Scientist: The target is a CoA transferase from a Chloroflexota bacterium, possibly a single domain of it: MTTDRGQETEHPGARRYACPDGAIRIAVESAEQWHSLAVCLGRPELAYEGSWQVARKAPADGPLAAVVASMFAEDTAQRWQARLEAHGVPCTVVA

The starting minibinder is: SISERIKRLKPLAKFLKIIKAVLKEGAFDKDELKSILKDLKRVIKQELGDDDDDDDEVKELKKELEELMKEIEELIKEMEKKQ

Co-folded model of the target and the binder:
């Protein structure tokens, strides 16, 4: 059982993502942080002008989140945290 | 170079496919839809440039992008009518 709380306002830049060894929560709050996330993920298609305005309103479990999830699935939460923190992307390993 | 153009255009096609899918499932108001369309048109204009490309792969990518953009424009117009 993960939680019995009601729905939170989550989106692809502000949710948990599974990694092979655990999970990481990211909390993007700006276009700059979204761009930095896209760079860290190696997904330049996430950083075009206007992408943050779409991302912050996109479904938390929709097609954009699926792209982000596929990248987080490829490395450990600790390694992702180190890279994201180095680029100023707010995140927390969630065991 | 042609290789660098392809490296820029392929992610853009992925971007437009993602945007189209998100628009169908997102809750965007009319002002947000207008802003999204404006941003997309600017990006497409910057990336497509002149139509005089010799490379067949670049031409196919530009055609795909133009088709995707047309589909997105039609989708946005339909969504704006429902508001």
């Amino acid at each position: 059982m993960t939680t019995d709380r009601g729905q939170e306002t989550e989106h692809p830049g502000a949710r948990r993502y599974a990694c092979p060894d655990g999970a990481i929560r990211i909390a993007v709050e700006s276009a700059e942080q979204w761009h930095s996330l896209a760079v860290c993920l190696g997904r330049p298609e996430l950083a075009y002008e206007g992408s943050w305005q779409v991302a912050r309103k996109a479904p938390a479990d929709g097609p954009l989140a699926a792209v982000v999830a596929s990248m987080f699935a490829e490395d450990t939460a600790q390694r992702w945290q180190a890279r994201l923190e180095a680029h100023g992307v707010p995140c927390t390993v969630v065991a | 170079s042609i290789s660098e153009r392809i490296k820029r255009l392929k992610p853009l096609a992925k971007f437009l496919k993602i945007i189209k899918a998100v628009l169908k499932e997102g809750a965007f108001d009319k002002d947000e839809l207008k802003s999204i369309l404006k941003d997309l048109k600017r990006v497409i204009k910057q990336e497509l440039g002149d139509d005089d490309d010799d490379d067949d792969e670049v031409k196919e990518l530009k055609k795909e992008l133009e088709e995707l953009m047309k589909e997105i424009e039609e989708l946005i117009k339909e969504m704006e009518k429902k508001q």

Colleague: All the structures and binding effects here come from computer prediction, not measurement.

Scientist: The first trial changes the binder's I to L at position 18 and D to S at position 39. I18, in helix 1, touches target L64 and V67, while D39, in helix 2, lies against target E49 and G50.

Colleague: That is a predicted gain, and it becomes the current lead. L18 keeps its neighbors and adds target P63, and S39 still touches E49. Serine probably relieves repulsion between two acids, though either mutation could be responsible.

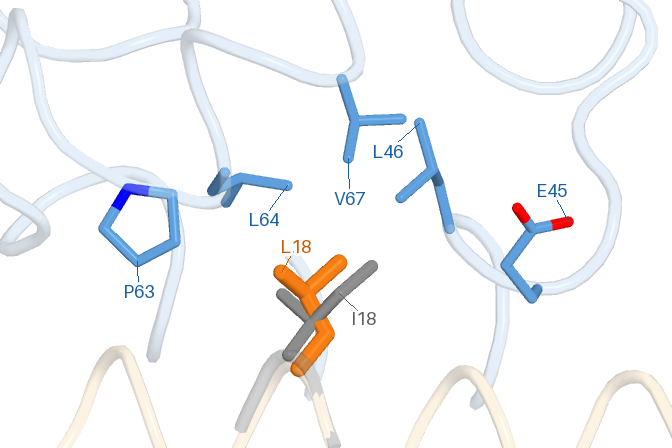
I to L at binder position 18 near target P63, L64 and V67, with the old side chain gray, the new one orange and target residues blue. Dashes in these pictures mark polar contacts in a single prediction; the text goes by what most predictions agree on, which may be fewer bonds.

Scientist: What about D to T at position 29? This binder loop residue has no steady target contact.

Colleague: The calculation disfavors it, so the current lead stays. T29 makes no steady contact either, leaving the result unexplained by the interface.

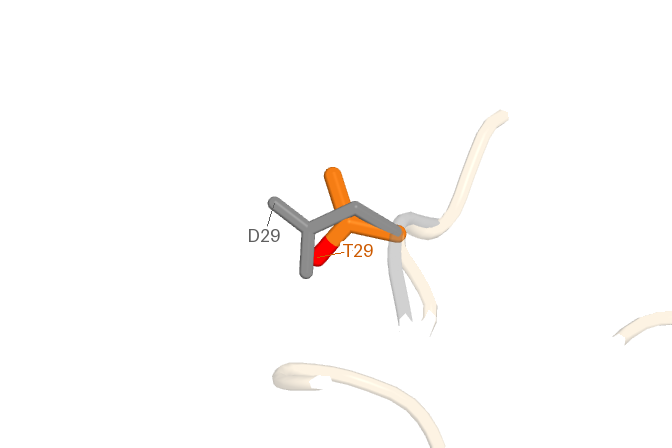
D to T at binder position 29, with no target residue close enough to draw.

Scientist: Next come L to Y at position 12 and R to S at position 42. Binder L12 packs against target Y48 and forms a backbone hydrogen bond with it. Binder R42 makes a salt bridge to target E49.

Colleague: A large predicted loss, and the pair is dropped. The binder has no reliable placement. Tyrosine may crowd Y48, and serine cannot supply the salt bridge, but their effects can't be separated.

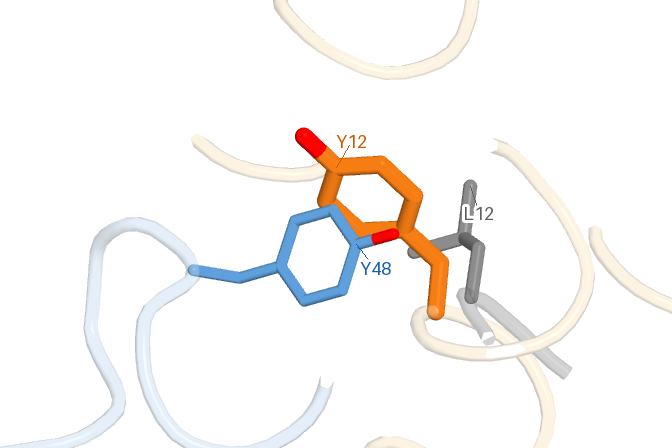
L to Y at binder position 12 beside target Y48, with the variant laid onto the earlier pose.

Scientist: And P to V at position 11? In the current lead, this helix 1 proline touches target E45.

Colleague: This mutation is favored by the calculation and carried forward. V11 contacts target P44 and Y48 as well as E45. Its branched, nonpolar side chain probably fits well against those rings, and it restores the backbone NH that proline lacks.

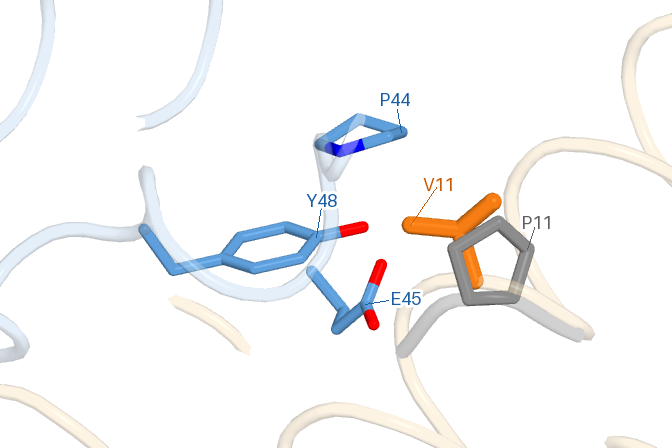
P to V at binder position 11, with target P44, E45 and Y48.

Scientist: Now take I to V at position 19 with E to Q at position 25, both in helix 1. I19 rests on target V54, and E25 on target P59 and P63.

Colleague: Together they give a predicted gain and form the current lead. V19 still meets V54, while Q25 keeps only P59. Binder I36 picks up target Q53, and binder V22 loses target L64. A smaller side chain or the removal of a charge may help the helix settle, but the contacts offer no clear explanation.

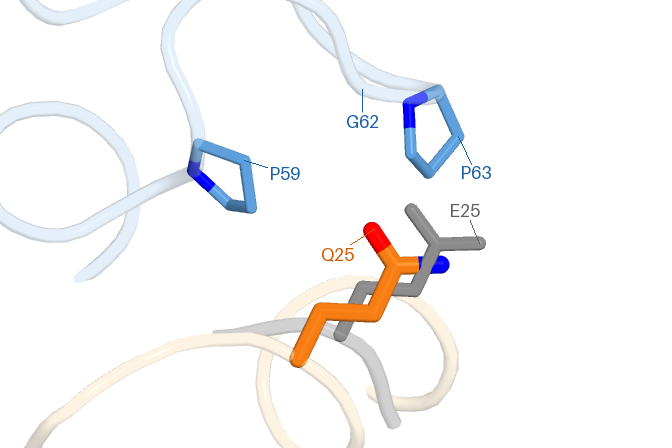
E to Q at binder position 25, with target P59, G62 and P63.

Scientist: How about F to H at position 15 and V to M at position 58? Binder F15 lies against target E45, Y48 and S51. Binder V58, in helix 3, has no steady contact.

Colleague: They are strongly disfavored by the calculation and not kept. The pose shifts, H15 retains only Y48, and M58 has no steady contact. The binder also loses its packing on target P59 and Q53, and the hydrogen bond its S39 makes to target E49 in the current lead. The smaller, more polar histidine is the likelier cause, though it isn't tested alone.

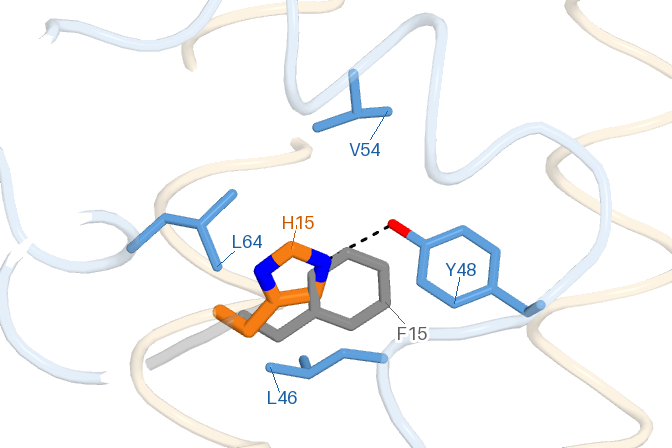
F to H at binder position 15 among target L46, Y48, V54 and L64, with the old binder laid onto the new pose.

Scientist: Suppose we change F to M at position 15 and F to M at position 28. Besides the F15 contacts, that involves the binder's loop, where F28 leans on target V54 and K57.

Colleague: The predicted loss is large, so both phenylalanines stay. No dependable pose emerges. Methionine is hydrophobic but flexible, which suggests that at least one site needs a broad, rigid ring.

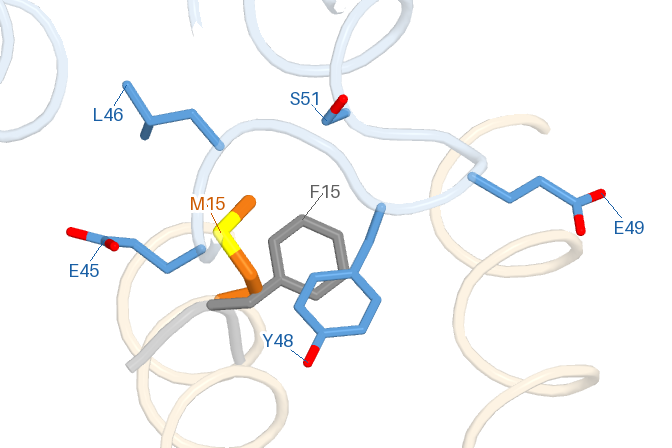
F to M at binder position 15 near target E45, Y48 and S51, with the variant laid onto the earlier pose.

Scientist: What happens with K to Y at position 14 and E to N at position 32? Binder K14 touches target E45, and binder E32 forms a salt bridge with target K57.

Colleague: The calculation strongly disfavors them, and the current lead stands. The binding arrangement becomes uncertain. Each mutation removes a charge opposite to its target neighbor's, so weaker electrostatic attraction is a plausible reason.

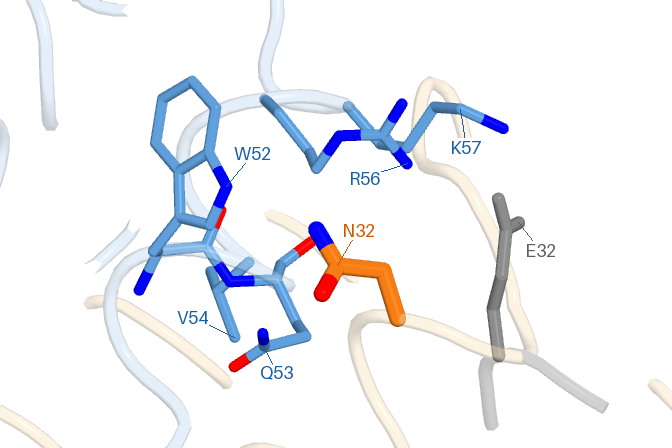
E to N at binder position 32 near target Q53, V54 and K57, with the variant laid onto the earlier pose.

Scientist: Another trial has V to E at position 11 and L to V at position 12. Binder V11 sits against target P44, E45 and Y48, and L12 has its packing and backbone hydrogen bond with Y48.

Colleague: This pair is rejected with a large predicted loss. E11 keeps P44 and Y48 but loses E45, perhaps through charge repulsion. V12 touches Y48 without the hydrogen bond. Binder S35 gains a hydrogen bond to target Q53, but binder L18, I36 and S39 each lose an interaction, suggesting the disturbance spreads along the interface.

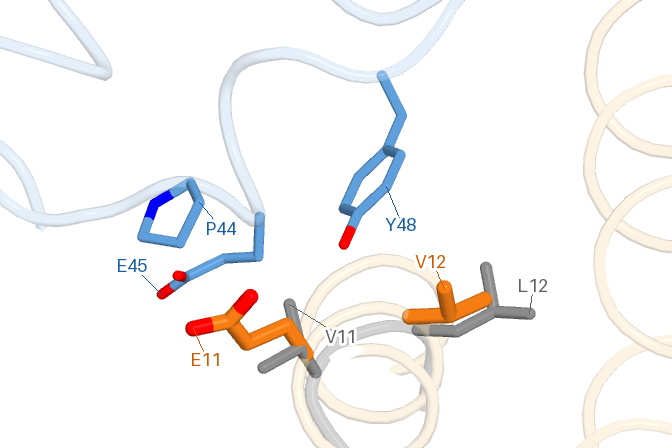
V to E at binder position 11 and L to V at position 12, with target P44, E45 and Y48.

Scientist: What of V to G at position 11, at that same patch, with A to D at position 27? A27, in the binder's loop, only grazes target K57.

Colleague: A predicted loss, and neither is retained. G11 hardly reaches target E45 and Y48. Backbone hydrogen bonds form from D27 to K57 and from binder R8 to Y48, and binder S35 bonds to target Q53. However, binder L12 loses its bond to Y48, and binder K14 leaves E45. Glycine's missing side chain and helix flexibility may outweigh the additions.

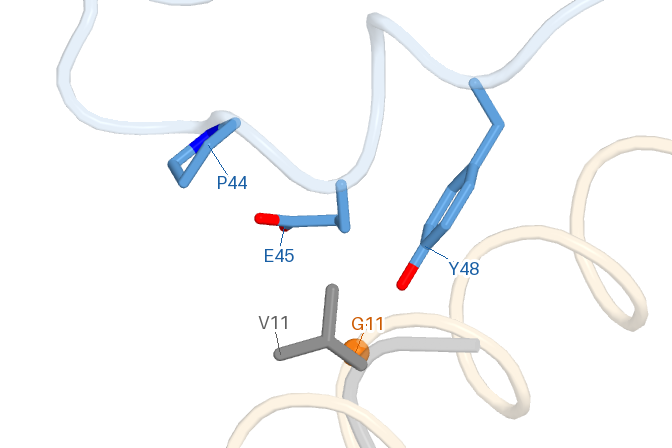
V to G at binder position 11, with target P44, E45 and Y48.

Scientist: Consider L to H at position 12 and E to D at position 47. Binder L12 sits against target Y48, which binder E47 just brushes from helix 2.

Colleague: These are heavily disfavored by the calculation and set aside. The complex can't be modelled with confidence. A polar ring may be a poor substitute for leucine against Y48, although the shorter acid could contribute.

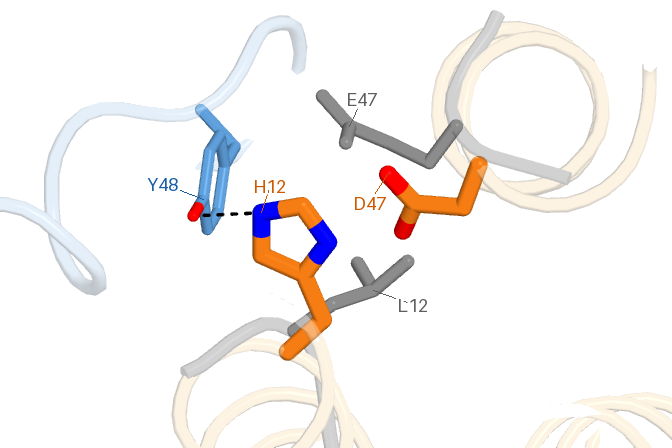
L to H at binder position 12 and E to D at position 47, with target Y48.

Scientist: And K to L at position 14 with I to V at position 36? Binder K14 contacts target E45, and I36, in helix 2, contacts target Q53 and V54.

Colleague: The current lead stays, as this is a large predicted loss. The binder shifts, putting L14 on target P63 and L64, while V36 keeps only V54. Binder R8, V11 and F15 find new contacts, but V11 leaves target P44 and Y48, and binder L12 loses its hydrogen bond. The added leucine may draw helix 1 into a less favorable position.

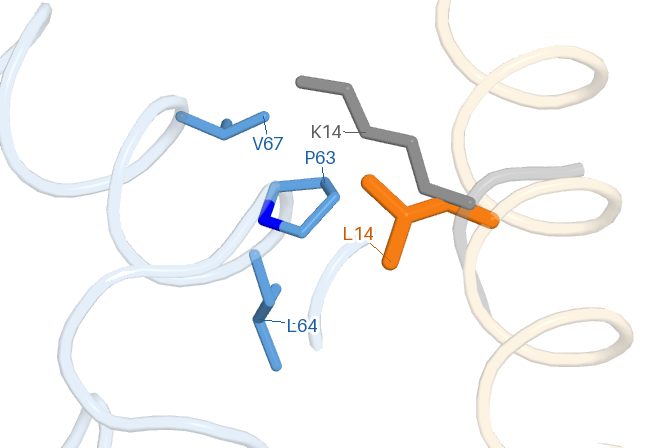
K to L at binder position 14 near target P63, L64 and V67, with the old binder laid onto the new pose.

Scientist: Then there is S to R at position 39 with V to A at position 43. Binder S39 hydrogen-bonds to target E49, and binder V43 nestles against target Y48 and E49.

Colleague: The calculation comes out strongly against them, and they are discarded. R39 makes a salt bridge to E49 and touches target G50 and Q53. But A43 scarcely meets Y48, and binder L12 loses its hydrogen bond there. The new charge pair apparently can't compensate for looser packing at Y48, though arginine's bulk might also hurt.

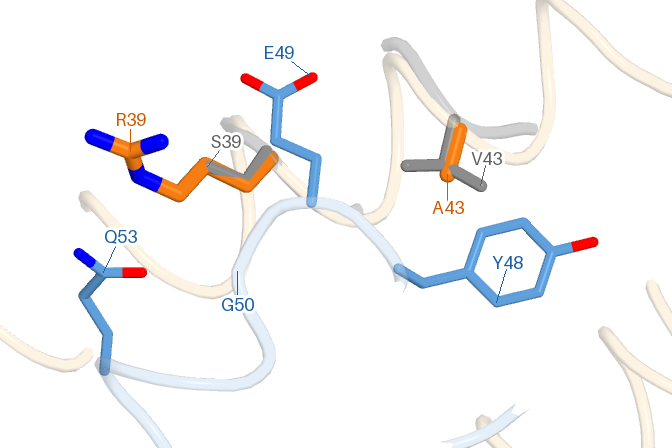
S to R at binder position 39 and V to A at position 43, with target Y48, E49, G50 and Q53.

Scientist: How do F to V at position 28 and I to N at position 36 fare? Both original binder residues touch target V54, with F28 also on target K57 and I36 on target Q53.

Colleague: They bring a large predicted loss and aren't adopted. The binder finds no convincing position. Shrinking one side chain and making the other polar probably strips hydrophobic cover from V54.

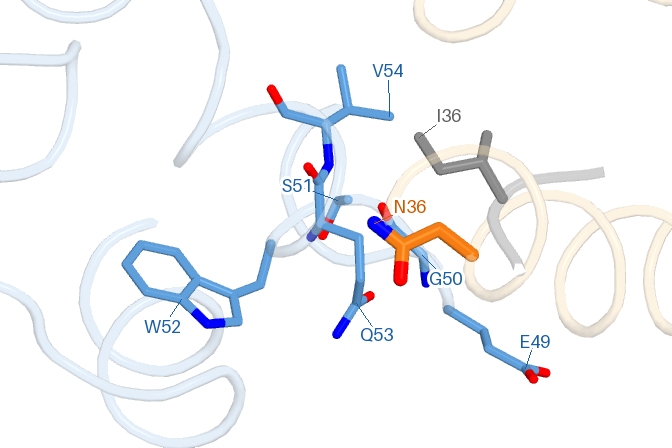
I to N at binder position 36 near target G50, Q53 and V54, with the variant laid onto the earlier pose.

Scientist: What if L to Y at position 12 accompanies F to D at position 28? Binder L12 normally meets target Y48, and binder F28 covers target V54 and K57.

Colleague: That combination is strongly disfavored, leaving the current lead unchanged. Its modelled placement is unreliable. Aspartate could attract K57 but can't replace a ring's nonpolar surface. Tyrosine at 12 again comes with a partner mutation, so its share is unknown.

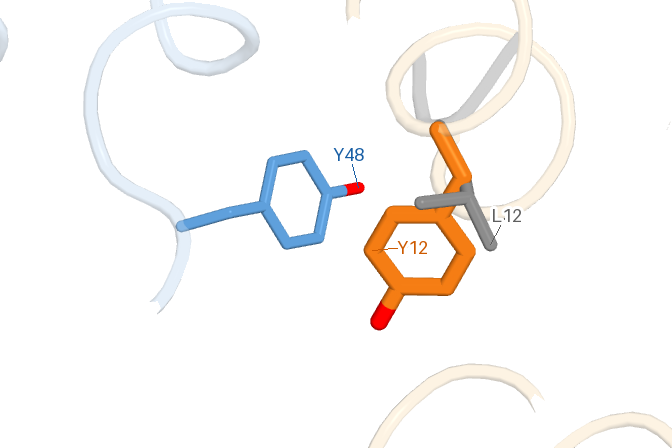
L to Y at binder position 12 next to target Y48, with the variant laid onto the earlier pose.

Scientist: Take R to Y at position 42 and V to Y at position 43. Binder R42 pairs with target E49, and binder V43 touches target Y48 and E49.

Colleague: The result is a large predicted loss, and neither is kept. No trustworthy pose appears. The salt bridge is no longer possible, and two bulky rings may crowd this target loop.

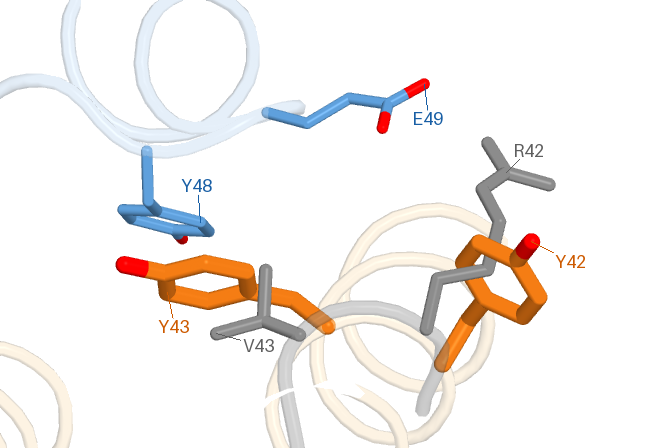
R to Y at binder position 42 and V to Y at position 43, with target Y48 and E49.

Scientist: Which design is best overall?

Colleague: The one from the fifth trial, a large predicted gain over the start with a confidently modelled interface. It carries P to V at position 11, I to L at 18, I to V at 19, E to Q at 25 and D to S at 39.

Its sequence is: SISERIKRLKVLAKFLKLVKAVLKQGAFDKDELKSILKSLKRVIKQELGDDDDDDDEVKELKKELEELMKEIEELIKEMEKKQ

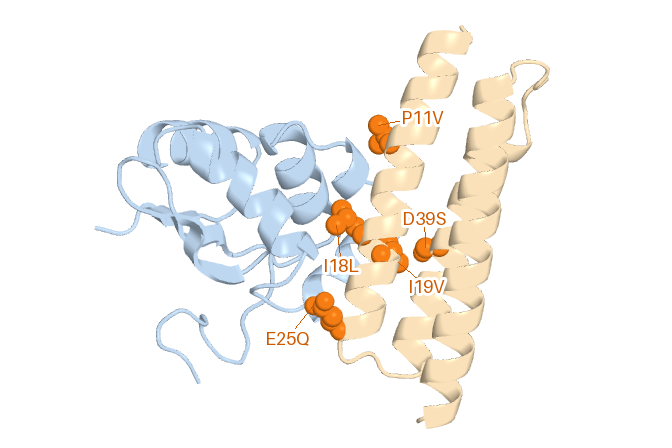
The final complex, with the target pale blue, the binder pale orange and side chains that differ from the start as orange spheres.

Scientist: So what does this target want from a binder?

Colleague: The predictions favor close nonpolar packing around target Y48, from binder V11, L12, F15 and V43, with the backbone hydrogen bond at L12 intact. Target V54 is covered by binder V19, V22, I36 and the F28 ring, while binder L18 meets target L64 and V67.

They also favor complementary charges, with binder K14 by target E45, binder E32 by target K57 and binder R42 by target E49. Small, neutral side chains such as binder S39 appear to suit the spot beside E49.

The calculations argue against acids facing target E45 or E49, replacing the phenylalanines, shrinking or adding polarity to the packing residues at positions 11, 12, 36 and 43, and crowding Y48 with extra rings. Most of this rests on paired mutations, so valine at binder position 11 is the only predicted gain traced to a single change.